Reading a minibinder interface through its substitutions

The starting design is a 92-residue minibinder that lays two helices against the N-terminal domain-containing protein of type I restriction enzyme HsdR from a Calditrichota bacterium.

Target: MPELSIPIYDFKFDTTSGKPRIFDRLRRKYVALTPEEWVRQNFVQYLVQVLDYPRGLMQIEASITVYNFSRRCDAVLFDRSLQPRMIIECKAPDVTLNERTFEQIAVYNAALKARYLTVTNGRTHYCCRIDYDNQTYKFLPAIPQYNDLEI

Starting design: MTLEDVEKIHEEMLEEILKEMDKLKSKENRQKFLWKLLNFVEDFQEEAGKIFEEKDPEKKQKMLEKLAKKVEKFMKELKKEIKEAKKEEEKQ

Structure prediction before any mutation:
Amino acid sequence: MPELSIPIYDFKFDTTSGKPRIFDRLRRKYVALTPEEWVRQNFVQYLVQVLDYPRGLMQIEASITVYNFSRRCDAVLFDRSLQPRMIIECKAPDVTLNERTFEQIAVYNAALKARYLTVTNGRTHYCCRIDYDNQTYKFLPAIPQYNDLEI
Amino acid sequence: MTLEDVEKIHEEMLEEILKEMDKLKSKENRQKFLWKLLNFVEDFQEEAGKIFEEKDPEKKQKMLEKLAKKVEKFMKELKKEIKEAKKEEEKQ
């Protein structure tokens, strides 16, 4: 399994079908274990266990309906009104992250109007706060603790 | 023409614009064009939702044609603006 810059968490694995699977604690089922899935599973646990993101407000592979169309997101933190607060996109560790990566994800998720957008490959993480009213955004020095997220 | 056809045109043109934006060095320019694109994507999605709910086939087809022309016009003009901004950056 690829080395990550975040803690590696304990998971249940299933290797009986010829291709390894990992138990997803949020979806409560086994899913195919790929390098990207490895990043997603460990990063979500990092958010929950280290940064105190509430598990009950997080969803992996979320389907969100906007303007009568469904949008699939890798992972989402919802606010208490069940609107997307942070969009989280996970890439395999060998995928280079850059400003174009952020711009693509922001464009494809524009209608969701999430205040935070996070992109990670498990080694490098970018978190951006987006102010749709003033049409500005800024990259944050670190992924915020849950209690530090702005409303 | 179908809504799926128009959505594919929109997606292809978004990718083209993002590629053109990648050539810019100024963060101010990249941010300006990113916001124009974000605003257009939201407007597109809202219009697509209205088309999806329209039940009159003739009205639906007219709305699709109008939206397709809007996408092509916006993206053509935005691409031109980005290229002009790149030329201005090279003079500085």
């Amino acid at each position: 399994m690829p080395e990550l810059s975040i803690p590696i968490y304990d998971f249940k694995f299933d290797t009986t079908s010829g291709k390894p699977r990992i138990f997803d604690r949020l979806r409560r089922k086994y899913v195919a274990l790929t390098p990207e899935e490895w990043v997603r599973q460990n990063f979500v646990q990092y958010l929950v266990q280290v940064l105190d993101y509430p598990r009950g407000l997080m969803q992996i592979e979320a389907s969100i309906t906007v303007y009568n169309f469904s949008r699939r997101c890798d992972a989402v933190l919802f606010d208490r009104s069940l609107q997307p607060r942070m969009i989280i996109e996970c890439k395999a560790p060998d995928v280079t992250l850059n400003e174009r990566t952020f711009e693509q994800i922001a464009v494809y998720n524009a209608a969701l109007k999430a205040r935070y957008l996070t992109v990670t490959n498990g080694r490098t993480h970018y978190c951006c706060r987006i102010d749709y009213d003033n049409q500005t955004y800024k990259f944050l020095p670190a992924i915020p603790q849950y209690n530090d997220l702005e409303i | 023409m179908t809504l799926e056809d128009v959505e594919k045109i929109h997606e292809e043109m978004l990718e083209e614009i993002l590629k053109e934006m990648d050539k810019l060095k100024s963060k101010e320019n990249r941010q300006k064009f990113l916001w124009k694109l974000l605003n257009f994507v939201e407007d597109f999605q809202e219009e697509a939702g209205k088309i999806f709910e329209e039940k009159d086939p003739e009205k639906k087809q007219k709305m699709l044609e109008k939206l397709a022309k809007k996408v092509e016009k916006f993206m053509k003009e935005l691409k031109k603006e980005i290229k002009e901004a790149k030329k201005e950056e090279e003079k500085q």

The binder's Leu14 and Leu18, on helix 1, and Leu34, Leu37, Leu38 and Val41, on helix 2, cover the target helix running from Glu99 to Ala111. Binder Trp35 rests on the target strands around Ile130 and Tyr137, and the far end of helix 2 reaches target Tyr67 to Phe69. Binder residues discussed here are all numbered below 60, and target residues above it.

Structures and outcomes alike come from computational prediction, and none is measured. Each candidate is built on and compared with the parent, the best design so far.

The first candidate changes Leu14 to Ile, Leu18 to Ala and Glu46 to Asp. The original residues touch target Val107, Glu103 with Gln104, and Tyr67, respectively. Under these substitutions, predicted binding is far worse, and no reliable bound arrangement emerges. Alanine may leave the target helix poorly covered, but the three effects cannot be separated.

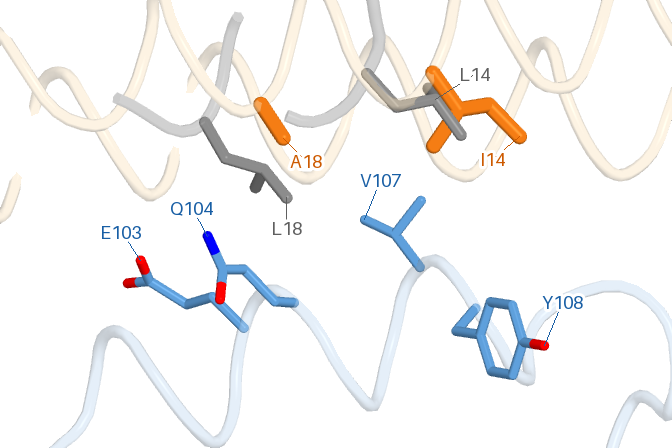
Leu18 to Ala and Leu14 to Ile, with old side chains gray, new ones orange and target Glu103, Gln104, Val107 and Tyr108 blue. These views use one predicted model apiece and draw its polar contacts as dashes; some don't hold up in repeat predictions, and the text doesn't count them.

Next come Gln31 to Leu, Leu38 to Asn and Glu53 to Tyr. Gln31 lies against target Tyr137, Leu38 covers Ala106, Val107 and Ala110, and Glu53 hydrogen-bonds to Asn68. With these in place, the binder is expected to bind much more weakly, and its placement is uncertain. A polar asparagine on a nonpolar patch is one plausible cause.

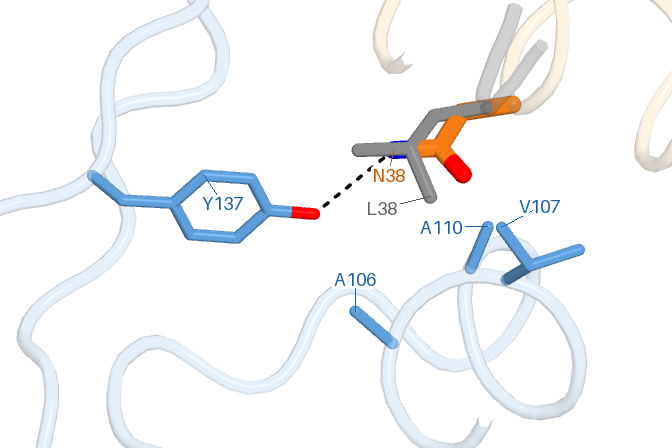
Leu38 to Asn beside target Ala106, Val107, Ala110 and Tyr137.

Another candidate combines Gln31 to Gly, Leu38 to Ala and Glu42 to Leu. Besides the same two positions, this alters a glutamate that hydrogen-bonds to target Tyr67 and pairs with Lys113. The predicted effect is a large impairment, again without a dependable model of the complex. Lost packing and glycine's tendency to loosen helices could both contribute.

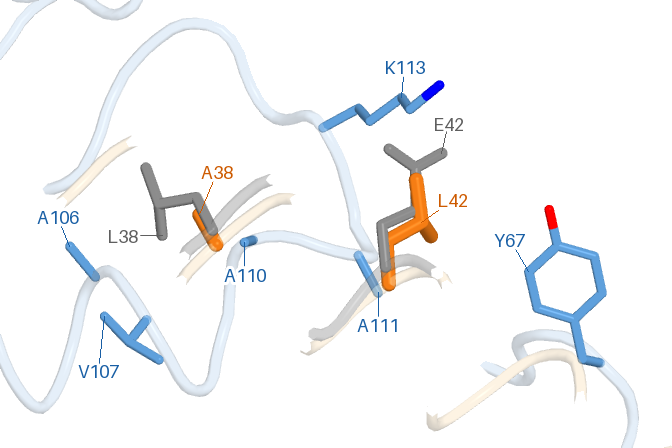
Glu42 to Leu and Leu38 to Ala near target Tyr67, Val107, Ala110 and Lys113.

Now consider Glu7 to Arg, Leu38 to Phe and Glu53 to Asp. Glu7, on helix 1, only grazes target Phe69, while Leu38 sits on its nonpolar patch and Glu53 meets Asn68. Relative to the parent, computed binding is essentially unchanged. Arg7 leans on Phe69, Phe38 covers the same patch, and Asp53 keeps the hydrogen bond. The patch apparently accepts a larger hydrophobic group.

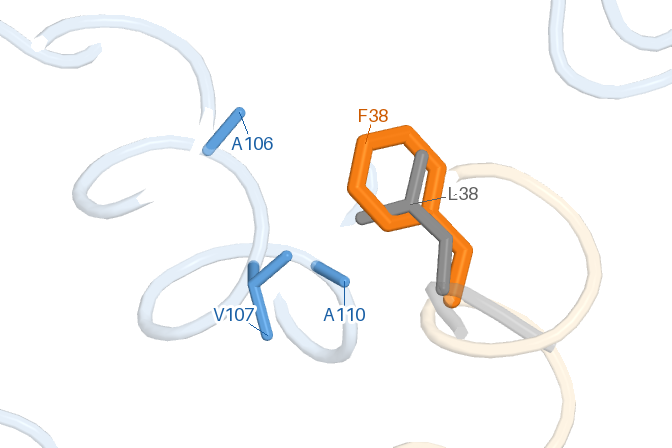
Leu38 to Phe with target Ala106, Val107 and Ala110.

Leu18 to Thr and Leu34 to Trp replace two leucines that touch target Glu103, the former also reaching Gln104 and the latter Tyr137. Under this pair, modelled binding is far worse. Thr18 retains only Gln104. Trp34 adds contacts, including a hydrogen bond to the Glu103 backbone, but binder Leu38 loses Ala106 and Val107, and Arg30 loses its salt bridge to Glu99. The bulky ring may displace its neighbors, though the threonine could also be responsible.

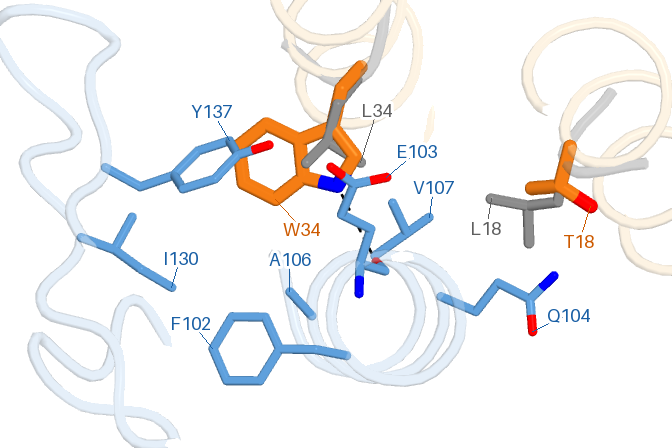
Leu34 to Trp and Leu18 to Thr among target Glu103, Gln104, Val107 and Tyr137.

The next candidate carries Glu15 to Asp, Leu37 to Phe and Phe52 to Arg. Leu37 rests on target Val107, while Glu15 brushes Tyr108 and Phe52 brushes Asn68 and Phe69. With these changes, the binder is predicted to bind far less well. No trustworthy complex is obtained, so contacts cannot identify the cause.

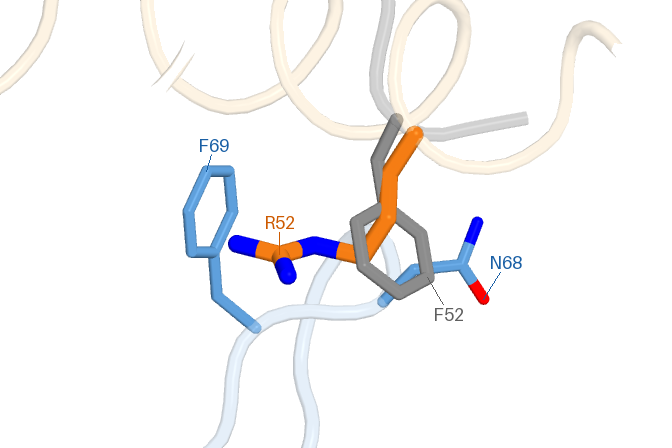
Phe52 to Arg near target Asn68 and Phe69.

Glu7 to Lys and Leu38 to Ile revisit the light contact with target Phe69 and the patch around Val107. The predicted effect is an improvement, and this candidate becomes the parent. Lys7 lies against Phe69, and Ile38 keeps Val107 and Ala110 while giving up Ala106. A better nonpolar fit is possible, but neither substitution is isolated, and the similar contacts of Arg7 and Phe38 brought no gain.

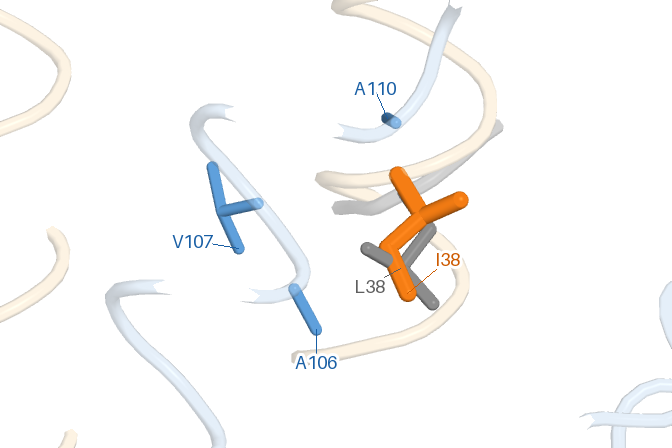
Leu38 to Ile with target Ala106, Val107 and Ala110.

Glu53 to Leu, on its own, alters the helix 2 residue that hydrogen-bonds to target Asn68. Against the new parent, predicted binding stays about level. Leucine still touches Asn68 without the bond, suggesting that this peripheral bond contributes little.

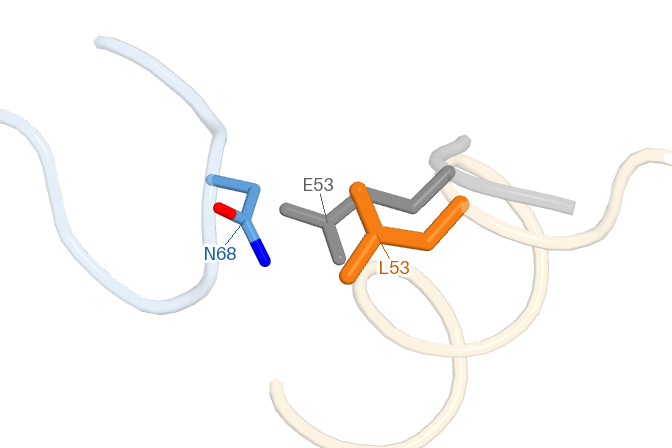
Glu53 to Leu beside target Asn68.

Glu53 to Leu then appears with Asp22 to Asn and Leu24 to Ile. Asp22, on helix 1, forms a salt bridge with target Arg100, and Leu24, in the loop, has no consistent partner. Under this set, computed binding is about the same. Asn22 hydrogen-bonds to Arg100, perhaps compensating for the lost charge pair, and Ile24 just reaches that arginine.

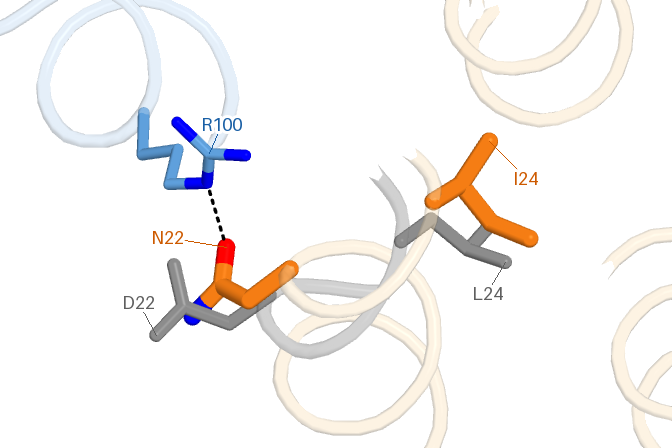
Asp22 to Asn and Leu24 to Ile near target Arg100.

Lys27 to Asp reverses a charge early in helix 2, where the parent's lysine makes only slight contact with target Glu99. With aspartate in place, the binder is expected to bind worse. Two negative groups now sit close together and probably repel.

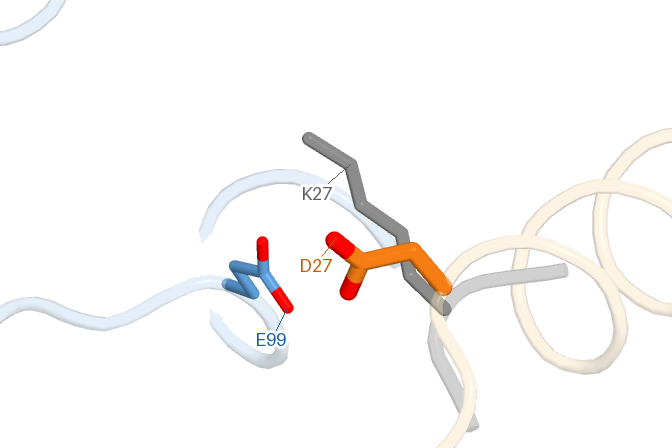
Lys27 to Asp with target Glu99.

Leu34 to His changes the residue lying against target Glu103 and Tyr137. The predicted effect is a large impairment. Histidine touches both partners, although binder Val41 loses Ala110. Contacts alone explain little here; taken with the tryptophan candidate, the result suggests that this site prefers leucine's aliphatic shape to a ring.

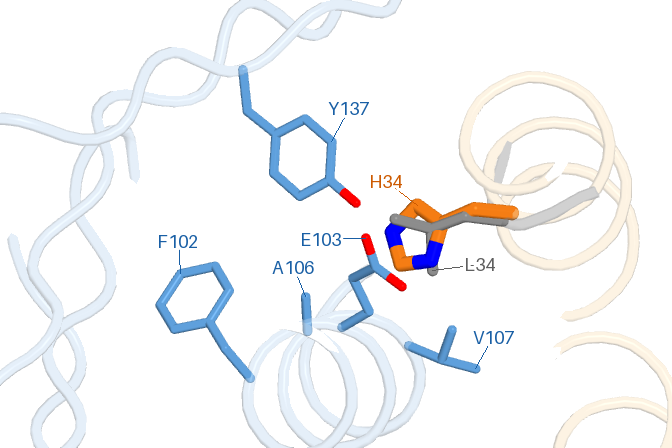
Leu34 to His among target Glu103, Val107 and Tyr137.

Trp35 to Glu replaces a residue that spans target Ile130, Tyr132, Gln135 and Thr136 and hydrogen-bonds to the Gln135 backbone. Relative to the parent, modelled binding deteriorates sharply. Glutamate reaches only Thr136 and Tyr137, bonding to the latter's backbone, and several distant contacts with Tyr67 and Phe69 disappear. A small charged group probably cannot replace the broad nonpolar face of the indole.

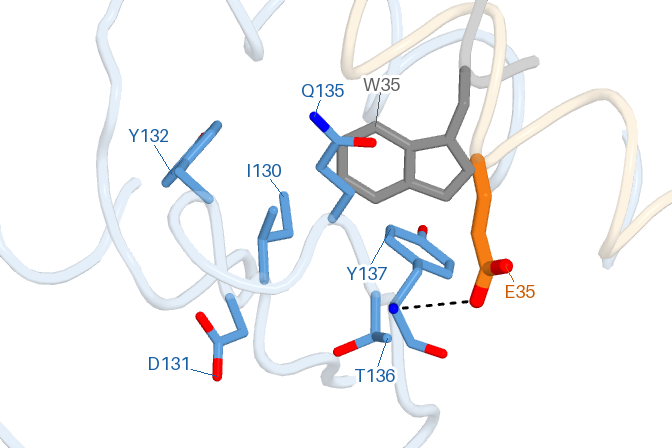
Trp35 to Glu against target Ile130, Tyr132, Gln135, Thr136 and Tyr137.

Lys7 to Arg and Glu46 to Gly affect residues resting on target Phe69 and Tyr67, respectively. Under these two, predicted binding is essentially unaffected. Arginine keeps the Phe69 contact, whereas glycine scarcely reaches Tyr67. Either long cation seems acceptable at 7, and the side chain at 46 appears dispensable.

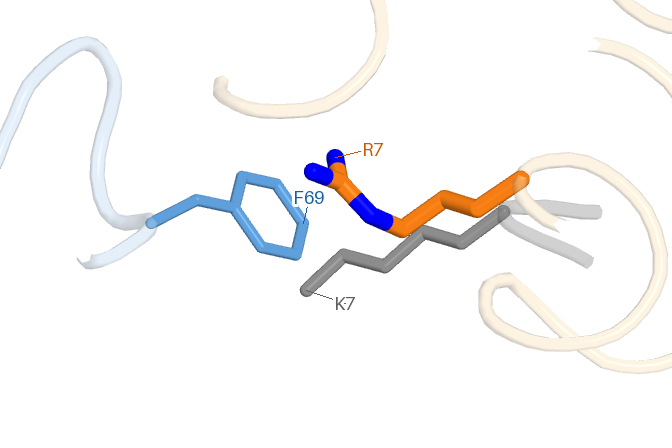
Lys7 to Arg beside target Phe69.

Glu42 to Phe removes the hydrogen bond to target Tyr67 and the salt bridge to Lys113. With phenylalanine in place, the binder is predicted to bind better, and this becomes the parent. The ring nestles against Ala110, Lys113 and Tyr132. Elsewhere, binder Lys7 and Leu24 gain hydrogen bonds involving backbone atoms, while Glu53 lets go of Asn68. Burying an aromatic surface plausibly outweighs the lost polar contacts. Leucine here belonged to a much weaker prediction, but came with two other changes.

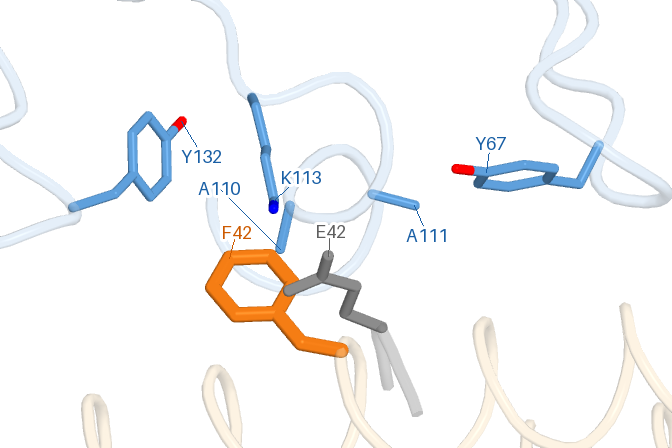
Glu42 to Phe among target Tyr67, Ala110, Lys113 and Tyr132.

Glu53 to Asp shortens a side chain that now has no regular target partner. The predicted effect is negligible. Aspartate finds no partner either, which probably explains the indifference.

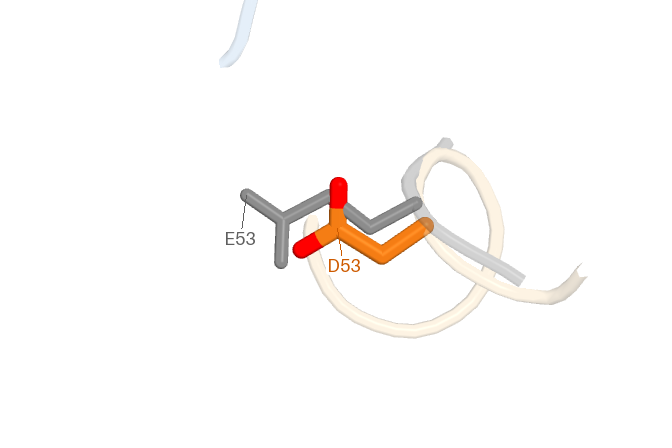
Glu53 to Asp, with no target residue close enough to draw.

Met21 to Lys, Leu24 to Arg and Lys27 to Arg surround the binder's loop. Met21 skims target Glu103, the Leu24 backbone hydrogen-bonds to Arg100, and Lys27 pairs with Glu99. Relative to the parent, computed binding improves, and all three are kept. Lys21 forms a salt bridge with Glu103, Arg24 preserves the backbone bond, and Arg27 both pairs with and lies against Glu99. Binder Arg30 loses its bridges to both glutamates. Better-placed positive charge may explain the gain, though no single substitution can be credited.

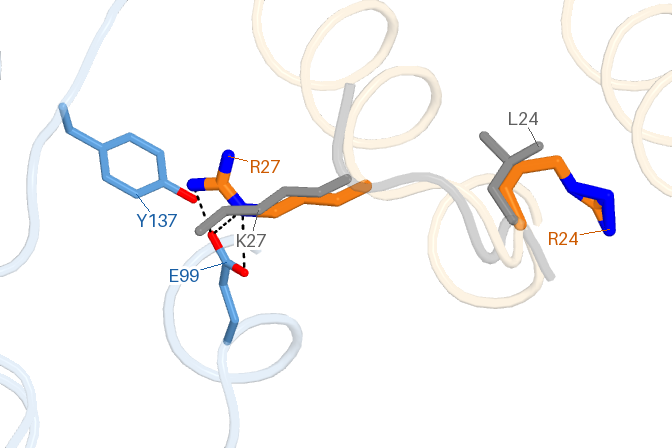
Lys27 to Arg and Leu24 to Arg near target Glu99 and Tyr137.

That candidate is the best overall, carrying Lys7, Lys21, Arg24, Arg27, Ile38 and Phe42. It is predicted to bind far better than the start, with a confidently modelled interface.

Final design: MTLEDVKKIHEEMLEEILKEKDKRKSRENRQKFLWKLINFVFDFQEEAGKIFEEKDPEKKQKMLEKLAKKVEKFMKELKKEIKEAKKEEEKQ

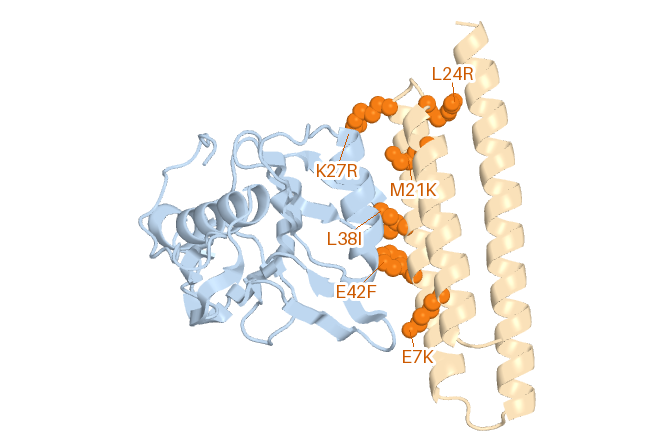
The final complex, with the target pale blue, the binder pale orange and side chains that differ from the start as orange spheres.

The predictions favor a hydrophobic center on the target's Glu103 to Ala111 stretch. On the binder, this means leucine at 34, a sizable nonpolar residue such as isoleucine at 38, and phenylalanine at 42, with tryptophan at 35 covering the adjacent strands. Leucines at 14, 18 and 37 are sensible to retain, though they were only changed in combinations. At the rim, the predictions favor positive side chains at 21 and 27 facing target Glu103 and Glu99, and a long cation at 7 near Asn68 and Phe69, while 46 and 53 look permissive. They disfavor negative charge at 27 or 35, the rings tried at 34 and, less certainly, small or polar residues at 18 and 38.